Mutation trials on a minibinder against a family 2 glycosyltransferase

The starting design was a 77-residue minibinder against a glycosyltransferase family 2 protein from Bacillota, possibly a single domain of it. Nothing was tested at the bench: all structures and effects on binding are model predictions.

Target: MSENKEPLVTTVITTYKRKPEIVKRALDSIVGQTYDNIEIFVVNDCPTDKKLIEDLKNMIASSSGDRTVHYIVVEKNGGACRARNIALEKAKGKYFACLDDDDEWLPKKIELQVRALEEHPDAVIAYCNAVIRYADIGKETVRFNKKTK

Starting design: MTEKELKKLLKQLKKLIKEAEKKGLDLIVFPLEGVKVDTKKIINFLSEEEEKYKKKNGEYFPFISENLFRLKPKKKQ

Predicted starting complex, target first:
């Protein structure tokens, strides 16, 4: 019988000086994914705002559900690339995905992307425009299609 | 991976996303055969290019939050 596969996906939210309720929307969108085997990093790139550090800690504790969420506060502000690298160096997943702190994923994004990469072992990236963006003009409309090239 | 290879990958991703959008496909995979894959460098390169990115009408960009990356690529035979 084939091995029961549910490969681990490492996800990371990087955040810098963002209201906890905004970061909560991003986190909730990962917690609510239809794909089960996810580890989540939240990397706070603002080590100098003690109240925000604590507010984010409390938000994460109340919002994580059954998911493993690792909260990391960087030693020095270094930007989103450096913050993502912190999670990447600790990642245990077969797959890796990043979410900006003011975006959210649609519920099936990870499930569909993992399925696509599992079906195409020589592929390294699965792109899916299943992201809702709020930062500029509100949310973007996205469509799903399971076909790949 | 060299910087030249990473820039070529970005061009290929942009072209593929544009073609998929025209066909109404919202999920695509990107094979990278015959090239030594360094997924960490790909992630870092795309992250840096996204930070430089200015929104342009009609240009397709592979935003980091839209991609799932294989960290443990298949072994080259």
């Amino acid at each position: 019988m084939s091995e029961n596969k549910e490969p681990l996906v490492t996800t990371v939210i990087t955040t810098y000086k963002r209201k906890p309720e905004i970061v909560k929307r991003a986190l909730d969108s990962i917690v609510g994914q239809t794909y089960d085997n996810i580890e989540i990093f939240v990397v706070n790139d603002c080590p100098t705002d003690k109240k925000l550090i604590e507010d984010l800690k409390n938000m994460i504790a109340s919002s994580s559900g059954d998911r493993t969420v690792h909260y990391i506060v960087v030693e020095k502000n270094g930007g989103a690339c450096r913050a993502r690298n912190i999670a990447l160096e600790k990642a245990k997943g077969k797959y890796f995905a990043c979410l900006d702190d003011d975006d959210e994923w649609l519920p099936k994004k990870i499930e569909l992307q993992v399925r696509a990469l599992e079906e195409h072992p020589d592929a390294v990236i699965a792109y899916c425009n299943a992201v809702i963006r709020y930062a500029d003009i509100g949310k973007e409309t996205v469509r799903f299609n399971k076909k790949t090239k | 991976m060299t910087e030249k290879e990473l820039k070529k990958l970005l061009k290929q991703l942009k072209k593929l996303i544009k073609e998929a959008e025209k066909k109404g496909l919202d999920l695509i995979v990107f094979p990278l055969e015959g090239v030594k894959v360094d997924t960490k460098k790909i992630i870092n390169f795309l992250s840096e290019e996204e930070e430089k990115y200015k929104k342009k009408n009609g240009e397709y960009f592979p935003f980091i939050s839209e991609n799932l990356f294989r960290l443990k690529p298949k072994k080259k035979q």

The binder's two strands flanked the target strand running from Val124 to Cys128. Strand 1 (Leu27 to Phe30) paired with one edge, while strand 2 (Asn67 to Arg70) lay between that strand and the target's Phe96. Binder helix 1 rested against Ile125 and Tyr127, and helix 2 followed the target helix from Cys81 to Glu89. Throughout, residues numbered up to 77 are the binder's unless stated otherwise, and higher numbers are the target's. Each trial was made from, and compared with, the best design so far, called the reference.

Trial 1. P31T, S65T and R70N were together predicted to improve binding. Arg70, on strand 2, had placed its positive charge near the target's Lys94. The shorter, neutral Asn70 removed that pairing and kept its backbone bonding to Val124, although it gave up Leu117, His120 and Pro121. In the loops, Thr31 added a contact with Ala123, and Thr65 reached Val131 while losing hydrogen bonds to Lys109 and Arg133. Relief of charge repulsion may have contributed, but no mutation was tested alone. This design became the reference.

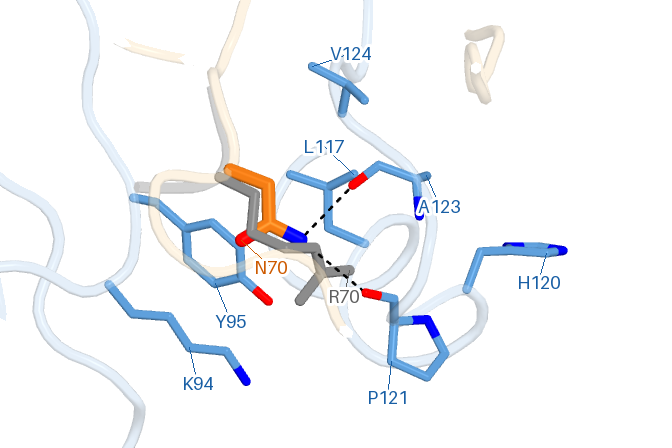
R70N with target Lys94, Tyr95, Ala123 and Val124; in close-ups the old side chain is gray, the new one orange and the target blue. The close-ups each come from a single predicted structure, whose polar contacts are dashed; some don't hold up in repeat predictions, and the text doesn't count them.

Trial 2. With I28P, Y60P and E66F, the design was less likely to bind, by the model. Proline has no backbone NH to donate, and at position 28 the strand pairing with the target's Tyr127 disappeared. Pro60 lost the hydrogen bond that Tyr60 had made to Arg133, and Phe66, in the same loop, could not replace the glutamate's salt bridge to that arginine. Any of these losses could have mattered. The reference stayed.

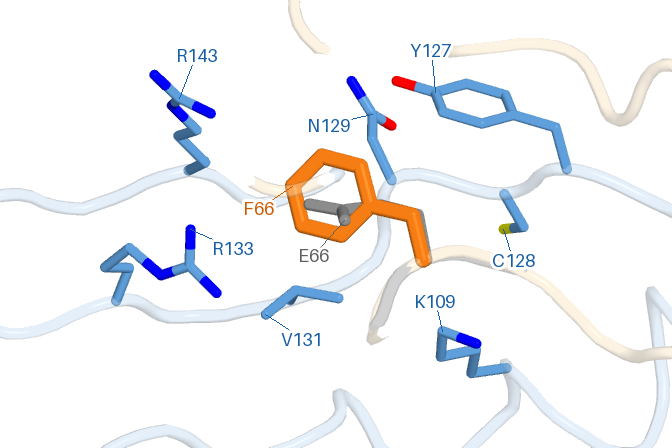
E66F with target Tyr127, Asn129, Val131 and Arg133.

Trial 3. V29P and F30I, both on strand 1, were predicted to be harmless but brought no gain. Pro29 still touched the target's His120, though no longer Ala116. Ile30 preserved the backbone bonds to Val124 and Ile125 and covered Ile125 as phenylalanine had. Unlike Ile28, Val29 had made no backbone bond to the target, which may explain why proline was tolerated here. Neither mutation was kept.

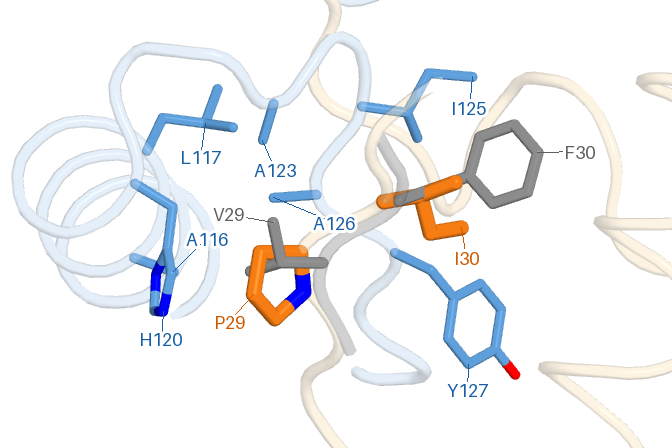
V29P and F30I with target Ala116, His120 and Ile125.

Trial 4. The pair K40M and L68I was expected to hurt. On helix 2, Met40 leaned on the target's Leu88 just as lysine had. On strand 2, Leu68 had filled a pocket formed by Tyr95, Gln113, Val114 and Leu117; isoleucine, which branches closer to the backbone, exchanged Val114 for Ala97 and Ile110. The nearby Glu66 also lost its salt bridge to Arg133. A poorer fit in the pocket was a plausible cause, and both mutations were dropped.

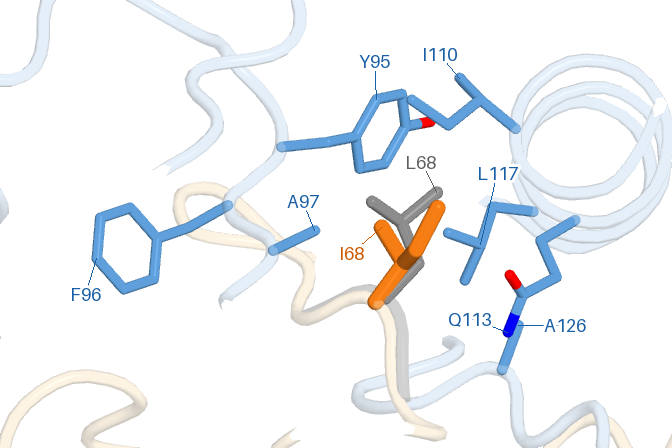
L68I with target Tyr95, Ala97, Ile110, Gln113 and Leu117.

Trial 5. I28V with L32F was predicted to be helpful. Valine, well suited to strands, retained both the backbone pairing and the side-chain contact with the target's Tyr127. In the following loop, Phe32 only grazed Val124, which leucine had lain against. Elsewhere, Leu13 regained contact with Ile125 and Val29 with Ala126. The mutated residues' own contacts did not explain the gain. The variant became the reference.

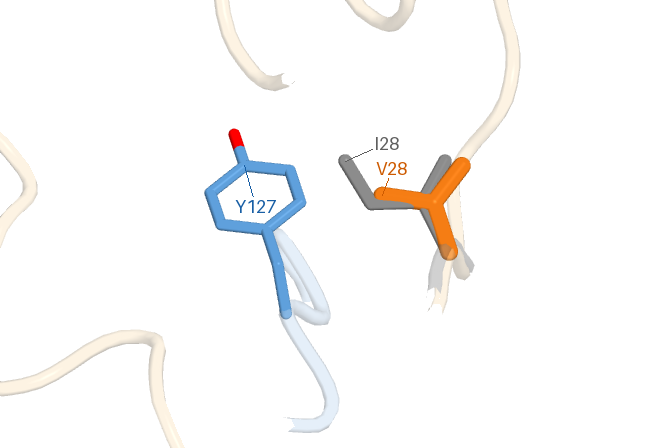
I28V with target Tyr127.

Trial 6. D26E and K75N were expected neither to help nor to hurt. In the loop before strand 1, the longer Glu26 kept the backbone pairing with the target's Asn129, but traded aspartate's other contacts there for one with Lys147. Position 75, near the binder's end, had no lasting contact as either residue. The reference was unchanged.

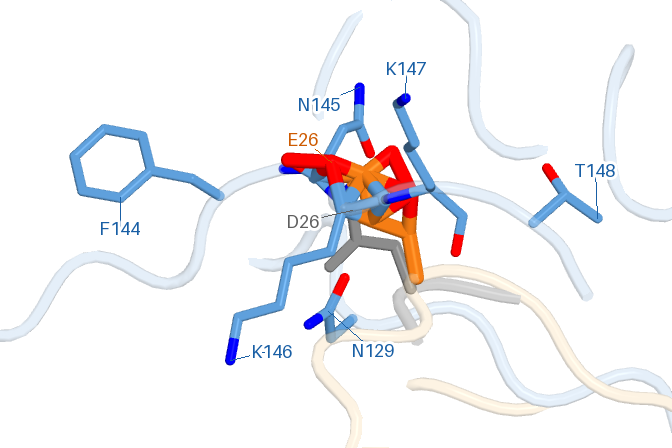
D26E with target Asn129, Lys146 and Lys147.

Trial 7. Combining D26E, I64M and F69Y made the design more likely to bind, by the model. Glu26 this time stayed against the target's Asn129, again without the side-chain hydrogen bond. Met64, in the loop before strand 2, touched Arg84 and Cys98 as isoleucine had. Tyr69 kept the ring against Phe96 and Ile125, with no target partner evident for its hydroxyl. The one new interaction was a hydrogen bond from Thr65 to the backbone of Asp100. Since D26E had been part of a neutral pair in trial 6, the other two were the likelier contributors. All three were carried into the new reference.

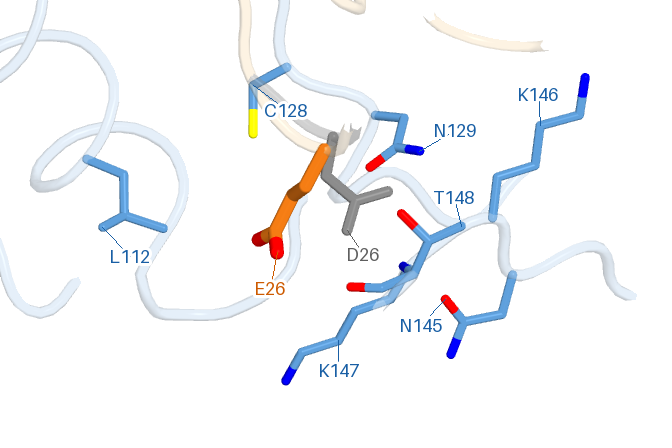
D26E with target Cys128, Asn129 and Lys147.

Trial 8. N44L, together with the reversion Y69F, was predicted to impair binding. On helix 2, Asn44 had hydrogen-bonded to the target's Asn85; leucine could only rest against Asn85 and Leu88. Phe69 made the same contacts as tyrosine, while Val28 lost its side-chain contact with Tyr127 and Met64 left Cys98. The missing polar bond offered one explanation, but the reversion could also have counted. Asn44 and Tyr69 were retained.

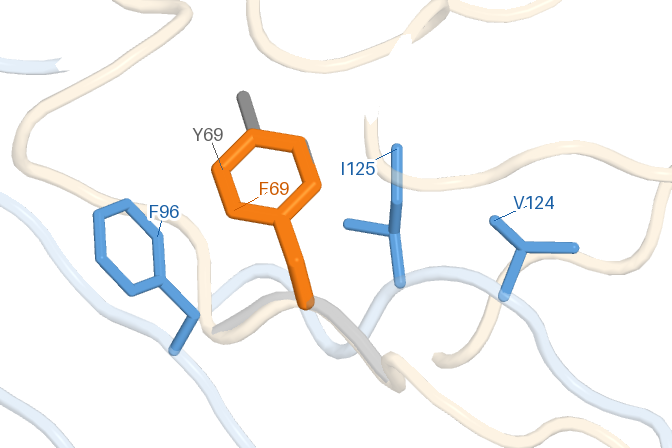
Y69F with target Phe96, Val124 and Ile125.

Trial 9. I17M, F30E and N70I were predicted to be very harmful. Met17, on helix 1, moved from the target's Tyr127 to Phe144. Glu30 kept the strand pairing but no longer covered Ile125, a hydrophobic surface poorly suited to a carboxylate, and Leu13 lost that contact too. Ile70 could not make asparagine's hydrogen bonds to the backbone of Pro121 and Ala123. The loss of both nonpolar cover and polar anchoring probably added up. The variant was discarded.

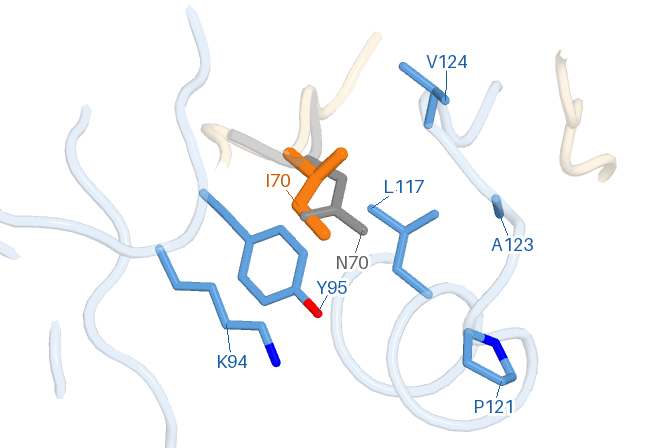
N70I with target Tyr95, Pro121, Ala123 and Val124.

Trial 10. E33D, L68M and K72L were expected to hurt. Asp33, in the loop after strand 1, left a negative charge beside the target's Asp122. Leu72, just past strand 2, settled against Lys94. Met68 kept all of leucine's partners and extended to the target's Val9 and Ile110. The contacts did not account for the decline, though methionine's flexibility may have been a cost. None of the three was kept.

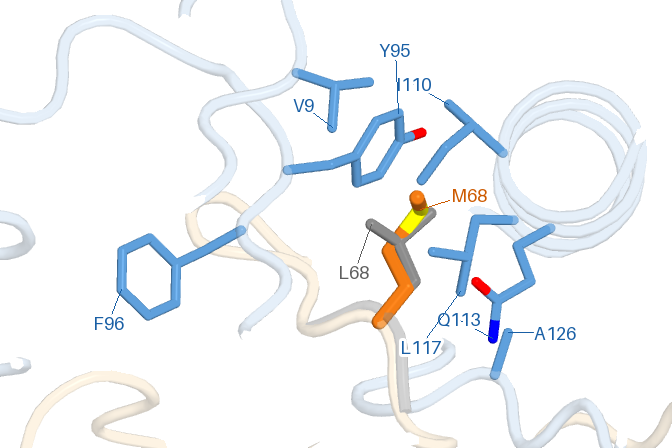
L68M with target Val9, Tyr95, Ile110, Gln113 and Leu117.

Trial 11. G24W and F30L left the design less likely to bind, by the model. Gly24, in the loop after helix 1, had made no steady contact, and tryptophan merely brushed the target's Lys147 and Thr148. Leu30 preserved the strand pairing and the contact with Ile125. No lost contact explained the result; the loop may have needed glycine's backbone freedom. The reference stood.

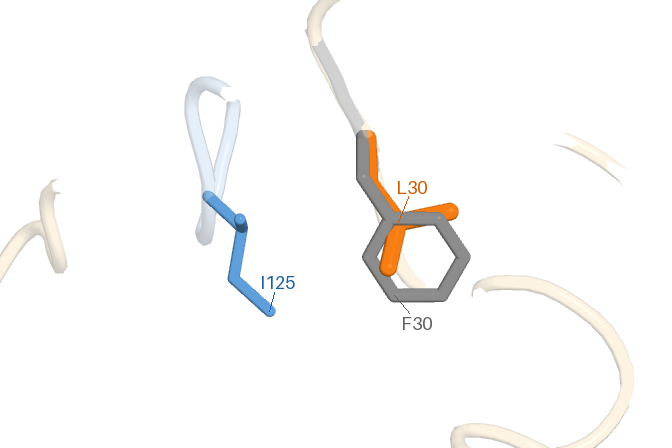
F30L with target Ile125.

Trial 12. E33D, L68Y and Y69E were predicted to impair binding severely. The model could not place this binder reliably, so no new contacts could be read. Judging from the reference, Tyr68 would have brought a large ring and a hydroxyl into leucine's mostly nonpolar pocket, and Glu69 a charge against the target's Phe96 and Ile125. Either could have unsettled strand 2. The mutations were not kept.

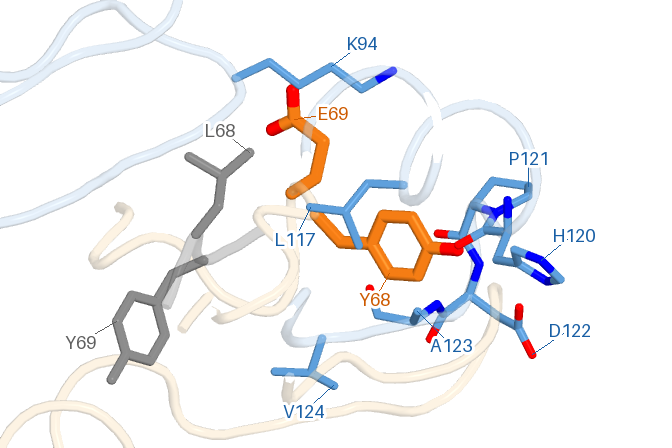
L68Y and Y69E, laid onto the reference pose, with target Lys94, Leu117 and Val124.

Trial 13. L25M with L68F was predicted to be harmful. In the loop before strand 1, Met25 was as marginal to the target's Asn129 as leucine had been. Phe68 kept the pocket contacts and added the target's Val9, Ala97, Ile110 and Ala126. The ring may have crowded the pocket more than it filled it. The reference was retained.

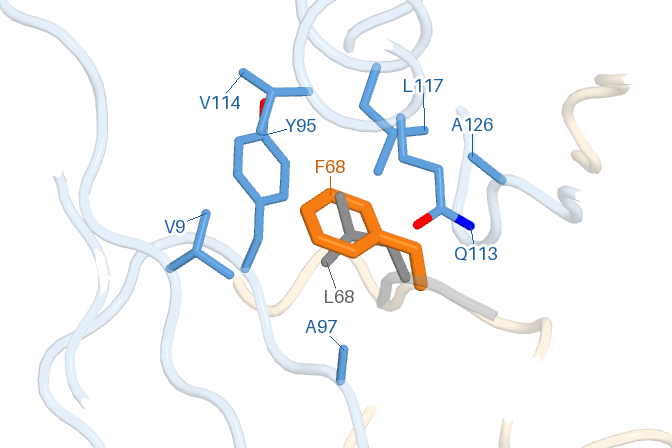
L68F with target Val9, Tyr95, Ala97, Val114 and Leu117.

Trial 14. F32Y and L68F were expected to hurt. Tyr32, like phenylalanine, only skimmed the target's Val124, and Phe68 made the same enlarged set of contacts as in trial 13. Two declines with different, peripheral companion mutations pointed to L68F as the probable cause. The variant was set aside.

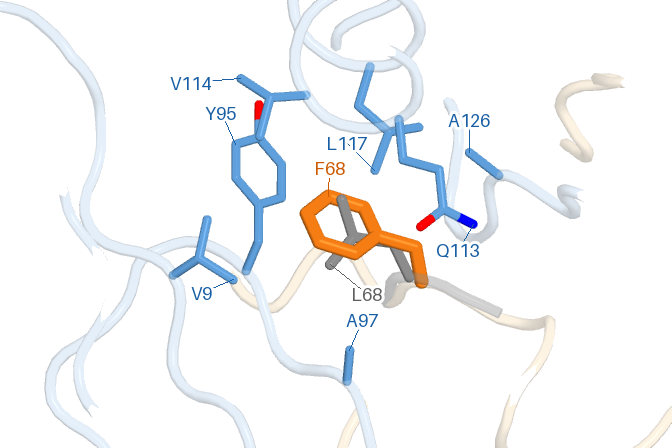
L68F with target Tyr95, Gln113, Val114, Leu117 and Ala126.

Trial 15. F30M, I43W and E66M made the design far less likely to bind, by the model. Met30 kept phenylalanine's contacts. On helix 2, Trp43 spread beyond the target's Leu88 and Phe96 to Arg84 and Cys98 and hydrogen-bonded to Asn85, possibly with too much bulk for the site. Met66 retained its backbone bonds but lost Val131 and the salt bridge to Arg133, as a neutral residue there had also lost that bridge in trial 2. The reference stayed.

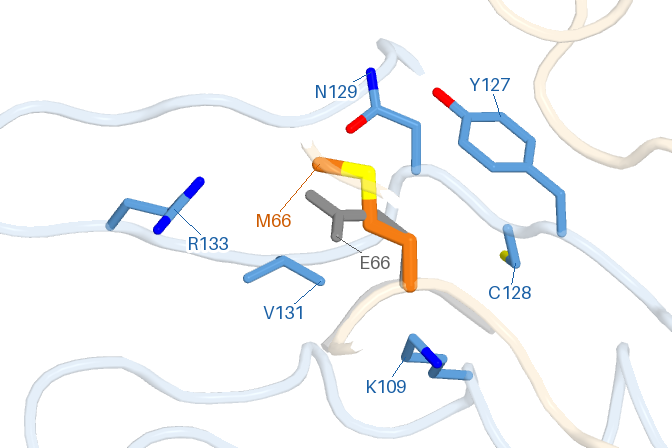
E66M with target Tyr127, Asn129, Val131 and Arg133.

Trial 16. L13W, E51L and L68Y were predicted to be strongly harmful, and no dependable pose emerged. In the reference, Leu13 on helix 1 touched the target's Ile125, while Glu51 on helix 2 scarcely reached Ala80 and Cys81. Both designs carrying Tyr68 lost their pose, suggesting that the pocket could not accommodate it, although the bulk of Trp13 may have contributed here. The mutations were dropped.

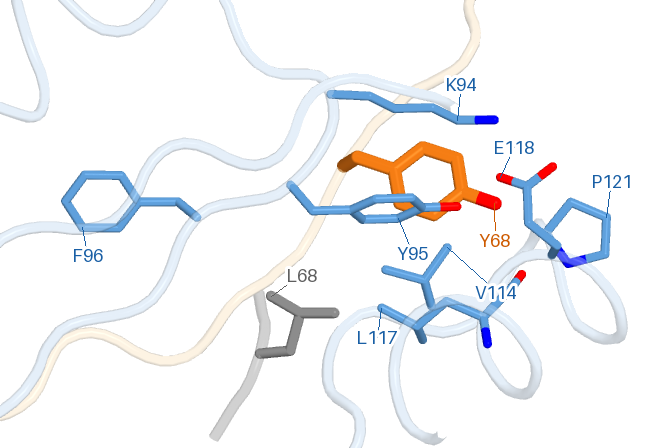
L68Y, laid onto the reference pose, with target Tyr95, Phe96, Val114 and Leu117.

The best design was that of trial 7, carrying D26E, I28V, P31T, L32F, I64M, S65T, F69Y and R70N. It was predicted to bind far better than the start, with a confidently modelled interface.

Final design: MTEKELKKLLKQLKKLIKEAEKKGLELVVFTFEGVKVDTKKIINFLSEEEEKYKKKNGEYFPFMTENLYNLKPKKKQ

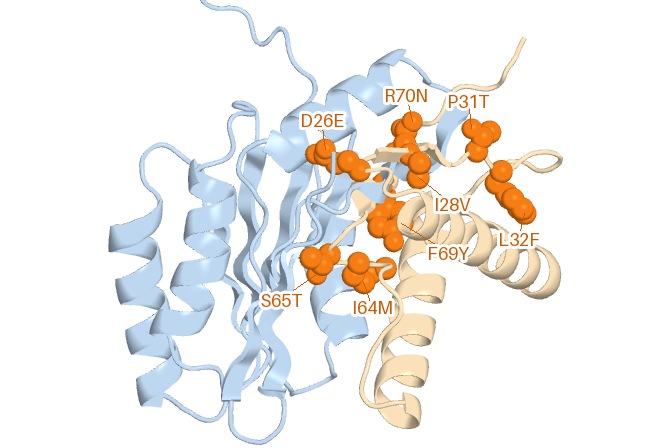
The final complex, with the target pale blue, the binder pale orange and side chains that differ from the start as orange spheres.

For this target, the predictions favored a binder that paired its backbone with Val124 to Cys128 and with Phe96, through positions 28, 30, 66 and 68 to 70. They favored leucine at 68: every design with a differently branched, longer or aromatic residue there fared worse, even with more contacts. They also favored nonpolar cover for the target's Ile125, Tyr127 and Phe96, from Phe30 (or isoleucine), Val28, Tyr69 and a moderately sized Ile43. The preferred polar anchors were Glu66 and Tyr60 at Arg133, Asn44 at Asn85, and a neutral Asn70 at the backbone of Pro121 and Ala123. Changes to avoid were proline at 28, acidic residues at 30 or 69, loss of the charge at 66, and tryptophan at 13, 24 or 43. Each of these was seen only alongside other mutations, so the individual preferences remain inferences.